Side-chain swaps in a minibinder against a Microbulbifer variabilis DUF2059 protein

Target sequence: MKNILFLITFISMGVNAQQPKVDLAMELIAIMDFDSQTDVIVQNLSAMQVRQLEQFDIPEKAKPLIREYMEDTNNLLFSTFQSEEVKRQYADLYASVFSEEELKSILAFYKSDHGKAFSKSFPEIVAGITKISEAQVQSVLPQLAAIDQEFKEKLKGLK

Starting binder, 70 residues: SSSKSIAKAVLSLHLTRLILLFILPLREIVALAAAGISKEKIQKLIDKEKEEAKEYKKYAIDIAKEIEKI

This is the structural model for those sequences.
């Protein structure tokens, strides 16, 4: 009974016209180099997070706990993006959303001289975006604090 | 209080991760555009990423509020 259900499932999957698209999508996921891309992002994010934490008046006893929390949550997030299961899910999504011709076009871009140049520039783009984002956070925090203080004073006035 | 400082630090940690939510799709969006994928398909992916960013921001705020109560 269990073996009969398993065989029926395989027969249904064996007639799926999606197999050439899945192969193309798997090649696309491989050429995108998710692991290398993720590693670059993790390095820049972690460095920014460390600098941000230094700006808060945190009790010394809490600092190791917050750093451990930061590391544990970063590791969970990025190991998820690098898992073979998730890479297969991205490939299946691409195969379901795009036509075979669209997948070939996306793959052709990554293989082109322009696609290769873009991929080589990506670490510098990540570093630049991280720096811009950090500057925006630094600019916004005092403005948020002022709005928060004004709101608190208005609430006290209602009491 | 120390709980407010810890809550703000944890909030900052999570909000910094929003950079990841914007950076990861950037390379994909450029490649899709260069490959001639329709603006409508690209916009749907952008809208999905915006929705996910809003939910992550809410999660980060909720955690910071719970820490502040400690």
């Amino acid at each position: 009974m269990k073996n009969i259900l398993f065989l029926i499932t395989f027969i249904s999957m064996g007639v799926n016209a999606q197999q050439p698209k899945v192969d193309l999508a798997m090649e696309l996921i491989a050429i995108m180099d998710f692991d290398s891309q993720t590693d670059v992002i993790v390095q820049n994010l972690s460095a920014m997070q460390v600098r941000q934490l230094e700006q808060f008046d945190i009790p010394e006893k809490a600092k190791p706990l917050i750093r451990e929390y930061m590391e544990d949550t970063n590791n969970l997030l990025f190991s998820t993006f690098q898992s073979e299961e998730v890479k297969r899910q991205y490939a299946d999504l691409y195969a379901s959303v795009f036509s075979e011709e669209e997948l070939k076009s996306i793959l052709a871009f990554y293989k082109s001289d322009h696609g290769k140049a873009f991929s080589k520039s990506f670490p510098e783009i990540v570093a630049g975006i991280t720096k811009i984002s950090e500057a925006q956070v630094q600019s916004v925090l005092p403005q948020l604090a002022a709005i928060d203080q004004e709101f608190k004073e208005k609430l006290k006035g209602l009491k | 209080s120390s709980s407010k400082s810890i809550a703000k630090a944890v909030l900052s940690l999570h909000l910094t991760r929003l950079i990841l939510l914007f950076i990861l799709p950037l390379r994909e969006i450029v490649a899709l555009a260069a490959a001639g994928i329709s603006k409508e398909k690209i916009q749907k992916l952008i809208d999905k990423e915006k929705e996910e960013a809003k939910e992550y921001k809410k999660y980060a705020i909720d955690i910071a509020k719970e820490i502040e109560k400690i």

The target is a DUF2059 domain-containing protein from Microbulbifer variabilis, possibly a single domain of it, and the site is mostly helical. The binder's first helix begins by target F56 and P59, passes target Q49, M70 and N74, and ends among target F109, F118 and F122. The binder's following loop and second helix meet target F98 and E102. All structures and outcomes here are computed, and none has been tested by experiment.

Each variant is compared with the parent sequence, the best design up to that point. Swaps are always in the binder.

Variant 1. L13K replaces a first-helix leucine that lies against target Q49, Y69 and M70 and hydrogen-bonds to Q49 through its backbone. The swap is classed as strongly affinity-reducing in the prediction. The binder can no longer be placed reliably, so there are no new contacts to read. A likely reason is that lysine brings a charge into a largely nonpolar spot with no acidic partner. The starting binder remains the parent sequence.

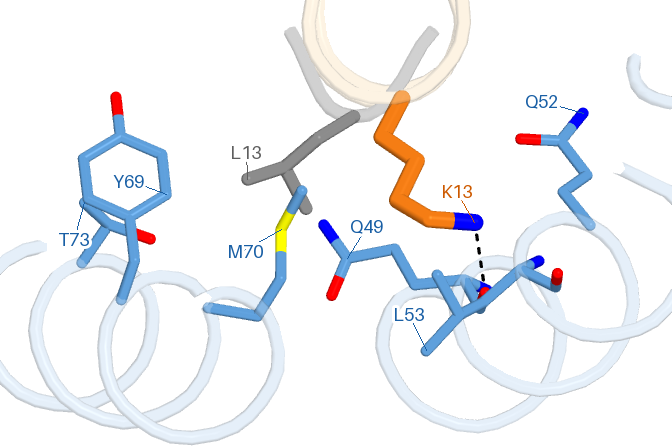
L13K near target Q49, Y69 and M70, with the old side chain in gray, the new one in orange and target residues in blue. Dashes in these pictures mark polar contacts in a single prediction; some don't hold up in repeat predictions, and the text doesn't count them.

Variant 2. A9V/R17A alters two first-helix positions. Binder A9 rests on target F56 and I58, while binder R17 lies along target L45 and T73 and hydrogen-bonds to T73, N74 and the backbone of M70. According to the structural model, the pair sharply decreases binding, and again the binder's position is uncertain. Alanine cannot make the arginine's side-chain bonds, and valine may crowd position 9, but the two effects cannot be separated. Neither swap is kept.

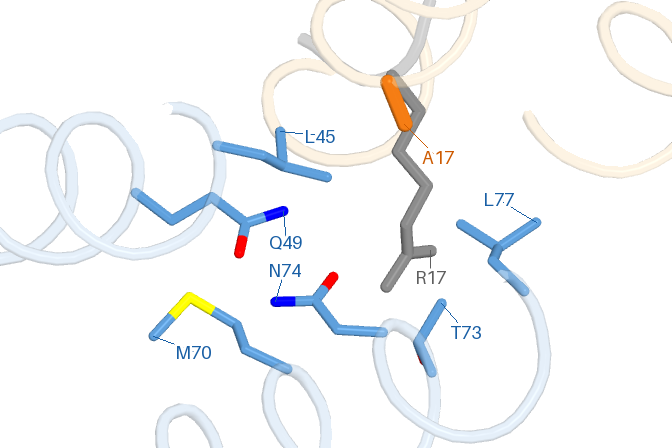
R17A with target L45, M70, T73 and N74.

Variant 3. A31G removes a methyl group that touches target F109 and Y110 near the end of the first helix. The A31G form is predicted to grip the target much more tightly. Glycine only grazes the two rings, and contacts shift at the helix's other end: binder I6 trades target I66 for I58, binder V10 picks up I66, and binder L13 reaches target Q52. Glycine usually costs helix stability, so perhaps the missing methyl lets the whole helix seat better, though the contacts do not establish this. A31G enters the parent sequence.

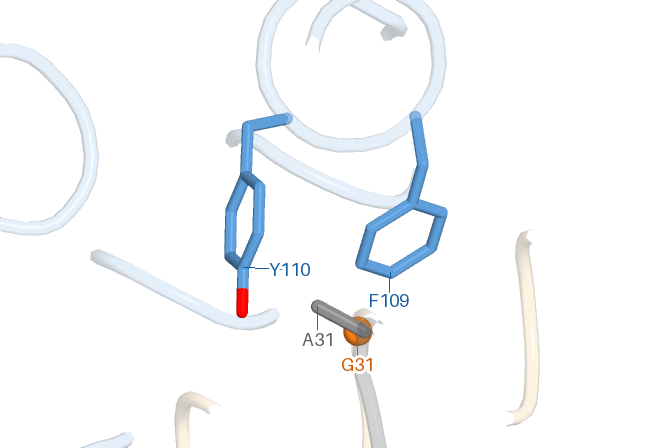
A31G beside target F109 and Y110.

Variant 4. S5E/L24M changes a serine that skims target D57 and I58 and a mid-helix leucine that touches target I41. With these swaps, the binder is expected to bind more readily. Binder E5 stays peripheral, whereas binder M24 spreads across target F34, T38, I41 and F81. A longer, flexible side chain plausibly fills this mostly hydrophobic pocket better, although the methionine is not tested alone. Both swaps join the parent sequence.

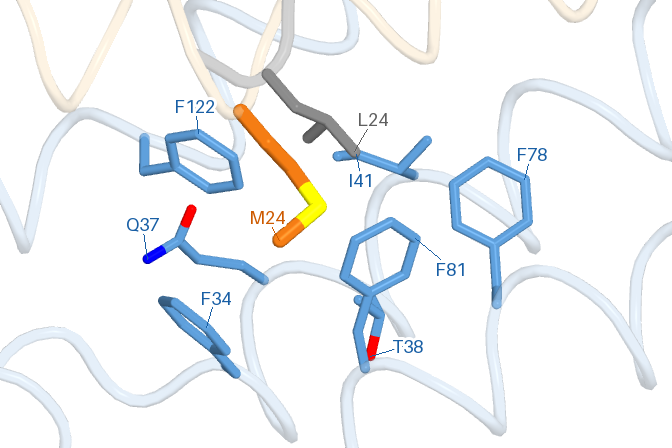
L24M among target F34, T38, I41 and F81.

Variant 5. L13I substitutes an isomer for the leucine that now contacts target Q49, Q52 and M70. The computed outcome is a large loss of binding. Isoleucine retains the backbone bond to Q49 and the contact with M70, but leaves the two glutamines' packing surface for target L53. Nearby, binder V10 loses target I66 and binder H14 no longer rests against target Y69. Since size and hydrophobicity are preserved, branching next to the backbone is the probable problem. The parent sequence keeps leucine.

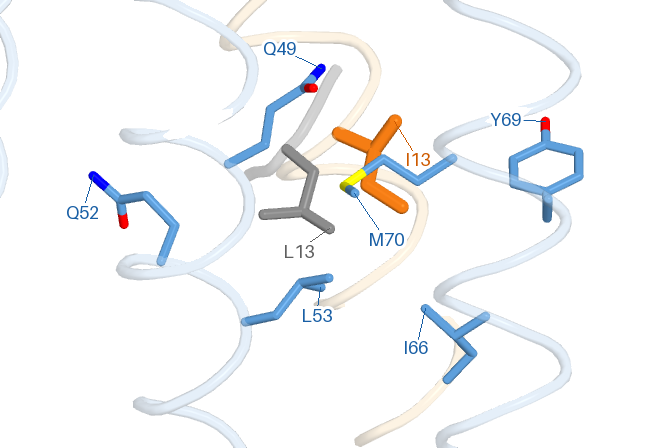
L13I with target Q49, Q52, L53 and M70.

Variant 6. L21Q puts an amide in place of a first-helix leucine that leans on target F78. Its predicted classification is affinity-reducing. Glutamine still reaches F78, but binder R17, one turn away, loses its bond to the backbone of target M70. A polar group is probably a poorer partner for the phenyl ring, and it may also unsettle the arginine. The swap is dropped.

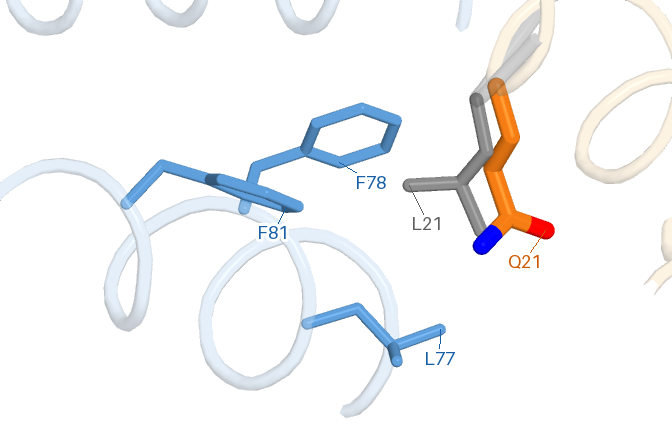
L21Q near target L77, F78 and F81.

Variant 7. I6L alters an isoleucine near the binder's N-terminus that meets target I58, P59 and A62. In the model, binding is essentially unaffected. Leucine keeps I58 and exchanges P59 and A62 for target I66. One set of nonpolar contacts seems to compensate for the other, suggesting that this end of the site tolerates either shape. The parent sequence stays as it is.

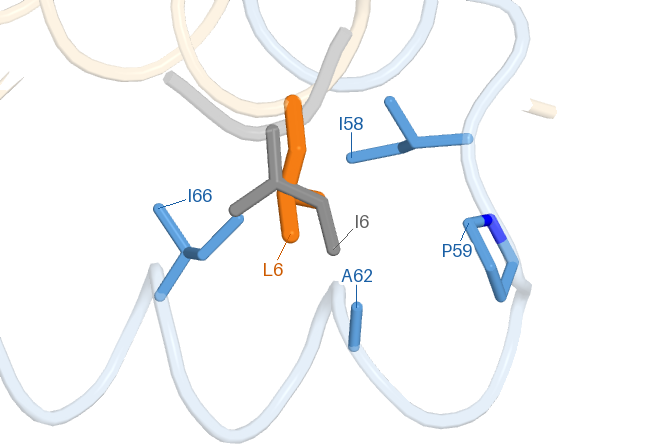
I6L among target I58, P59, A62 and I66.

Variant 8. H14G removes a first-helix histidine that both rests against target Y69 and hydrogen-bonds to it. This form is predicted to hold the target less tightly. Glycine has only a glancing contact with target M70. Binder K8 and L11 find target A145 and L144, while binder R27 and E28 slip off target M32. Losing the tyrosine interaction, along with adding flexibility in mid-helix, could account for the decline. Histidine is retained.

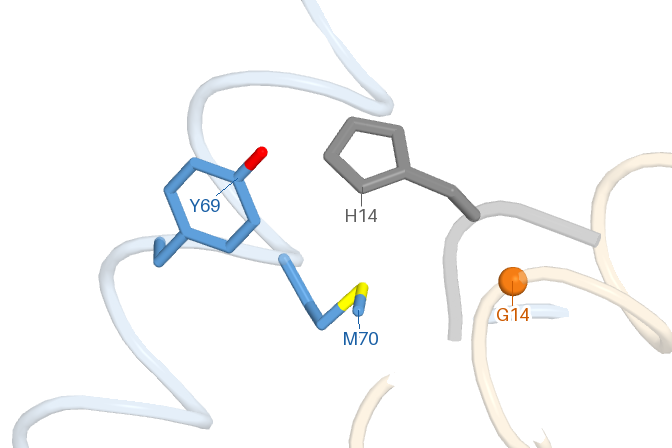
H14G beside target Y69 and M70.

Variant 9. L13M returns to the leucine that sits against target Q49, Q52 and M70. The binder is expected to bind about as before. Methionine preserves those contacts and the backbone bond to Q49, and extends to target I66, which binder V10 gives up. Set beside lysine and isoleucine, this suggests that position 13 wants a nonpolar side chain with no branch at its first carbon. With no clear gain, the parent sequence is unchanged.

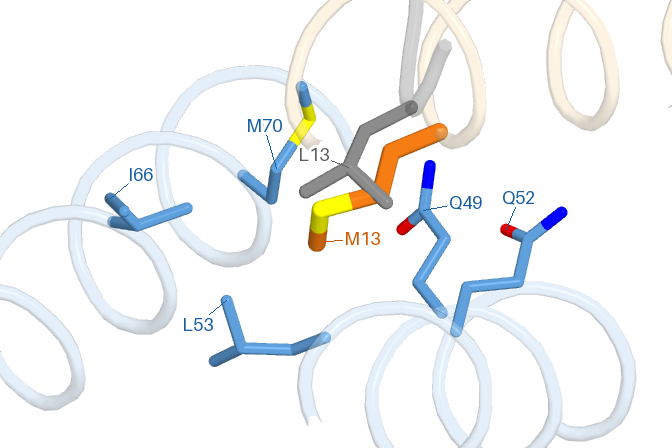
L13M with target Q49, Q52, I66 and M70.

Variant 10. L13I/L45I combines a swap at that same leucine with one at binder L45, a second-helix residue that just brushes target F98. The predicted outcome is a steep loss of binding. Binder I13 again shifts from target Q49 and Q52 toward L53, keeping its backbone bond, and binder I45 remains marginal. L13I alone suffices for a large drop in variant 5, so it is the likely cause here, with no sign of rescue by L45I. Neither is carried forward.

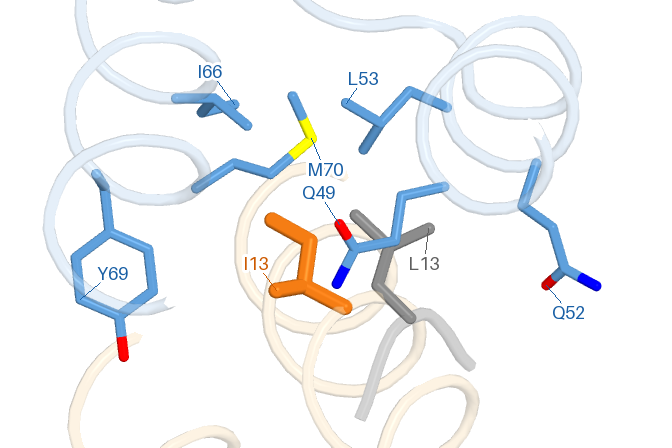
L13I with target Q49, Q52, L53 and M70, as it appears in L13I/L45I.

Variant 11. R17F/V30A replaces the arginine that lies along target L45, T73 and L77 and bonds to M70, T73 and N74, and trims a valine that touches target F118. The pair is classed as strongly affinity-reducing by the model. Binder F17 contacts target L45, L77 and F78 but makes none of those hydrogen bonds, while binder A30 still reaches F118. Nonpolar contact apparently cannot replace the polar network, though V30A may share the cost. The parent sequence stands.

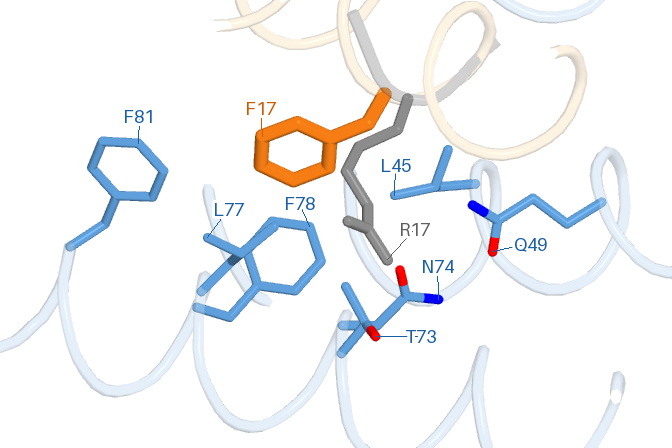
R17F among target L45, T73, N74, L77 and F78.

Variant 12. I19L/R27H changes two first-helix residues. Binder I19 touches target S133. Binder R27 contacts target M32, Q37, F118 and F122, with hydrogen bonds to Q37, S119 and the backbone of M32. According to the structural model, the pair increases binding. Binder L19 draws back from S133, and binder H27 stays against F118 and F122 while bonding to target S121 and the backbone of F118. Binder M24 gains F122 and loses target F81. A compact ring that can hydrogen-bond may suit this aromatic corner better than a long cation, but neither swap is isolated. Both pass into the parent sequence.

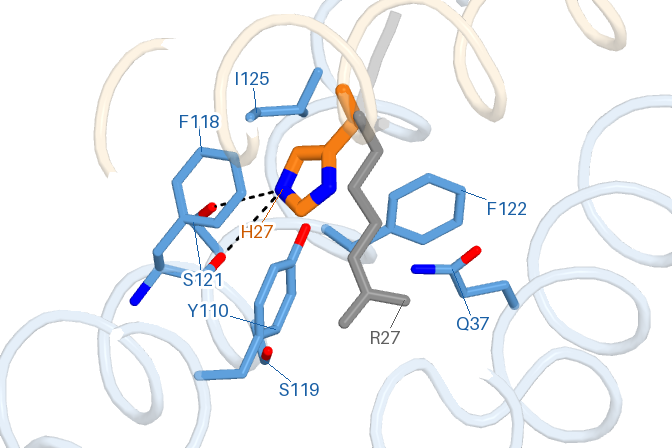
R27H with target Q37, F118, S119, S121 and F122.

Variant 13. R17K/E28M alters the arginine bonded to target M70, T73 and N74, along with a glutamate that touches target M32 and hydrogen-bonds to target Y94. This form is computed to grip the target far less tightly. Binder K17 keeps the bonds to T73 and N74 but misses the M70 backbone. Binder M28 stays against M32 and Y94 without the hydrogen bond. Either lost bond could matter, and keeping a positive charge at 17 does not by itself protect this variant. Both swaps are set aside.

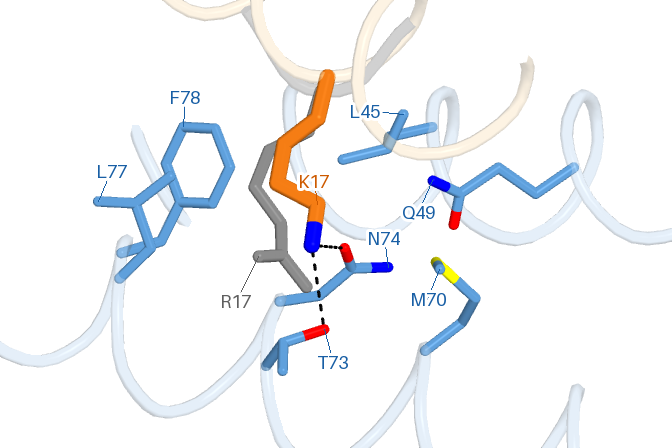
R17K with target L45, M70, T73, N74 and L77.

Variant 14. A35L enlarges an alanine at the end of the first helix that sits against target I106 and F109. The binder is now predicted to bind much less readily. Leucine touches the same residues, but binder M24 pulls away from target T38 and I41, and binder E28 loses its packing against target Y94. The extra bulk probably acts as a wedge, displacing the helix from the pocket farther along. Alanine stays in the parent sequence.

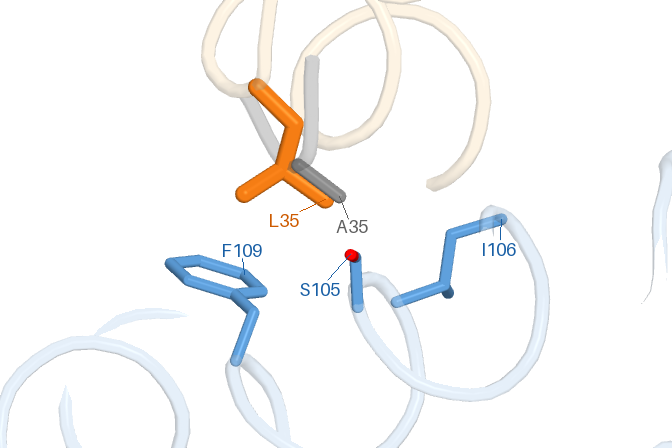
A35L next to target S105, I106 and F109.

Variant 15. I37V shortens a residue in the binder's loop that contacts target F98, E102 and I106. The modelled outcome is no real change in binding. Valine keeps F98 and I106 and lets go of E102, while binder L32 moves from F98 to target Y94. The retained hydrophobic contacts appear to be enough. The swap is not adopted.

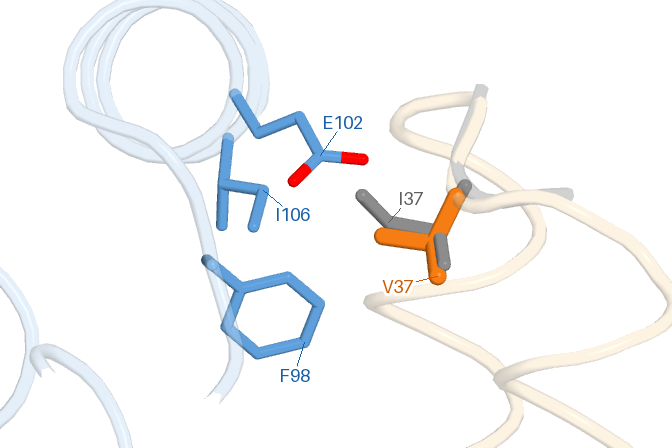
I37V among target F98, E102 and I106.

Variant 16. E5S/R17N restores serine where binder E5 skims target F56, D57 and I58, and shortens the arginine that spans target L45, M70, T73, N74 and L77. The prediction classes the pair as affinity-reducing. Binder S5 is just as peripheral. Binder N17 hydrogen-bonds to target Q49 and N74 but loses the M70 and T73 bonds and the arginine's packing. Its shorter reach is the likelier cause, although E5S may contribute. Neither swap is kept.

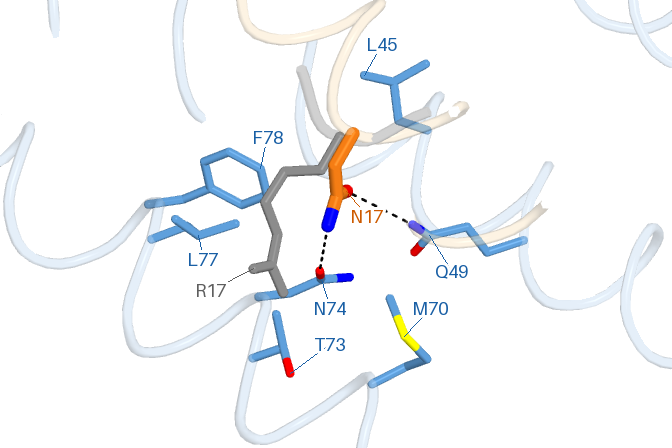
R17N with target Q49, M70, T73 and N74.

The best design overall is variant 12, which carries S5E/I19L/L24M/R27H/A31G. It is predicted to bind far better than the starting binder, and its interface is modelled with confidence.

Final binder: SSSKEIAKAVLSLHLTRLLLLFIMPLHEIVGLAAAGISKEKIQKLIDKEKEEAKEYKKYAIDIAKEIEKI

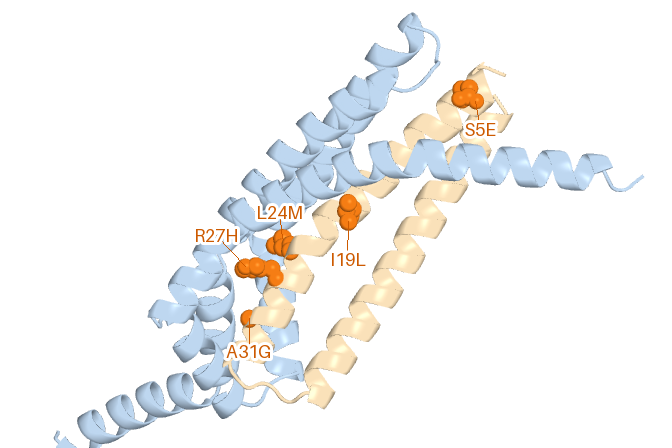
The whole final complex, with the target in pale blue, the binder in pale orange and side chains that differ from the start as orange spheres.

The predictions favor a long helix anchored at binder positions 13 and 17. Position 13 takes leucine or methionine against target Q49, Q52 and M70, and lysine and isoleucine are best avoided there. Position 17 is best left as arginine, which reaches target T73, N74 and the M70 backbone together. Every variant replacing it scores lower in predicted binding, though each carries a second swap. Around these anchors, the model prefers histidine to glycine at 14, facing target Y69, and leucine to glutamine at 21, facing target F78.

Farther along, the favored design has a flexible methionine at 24 in the pocket of target F34, T38 and I41, a histidine at 27 against target F118 and F122, and a glutamate at 28 bonded to target Y94. Each of these rests on paired swaps only. Near target F109 the predictions call for small side chains, with glycine at 31 giving the clearest single gain and leucine at 35 a large loss. Binder positions 6 and 37 are more forgiving, each accepting a similar aliphatic residue, and binder K41 completes the modelled interface with a salt bridge to target E102.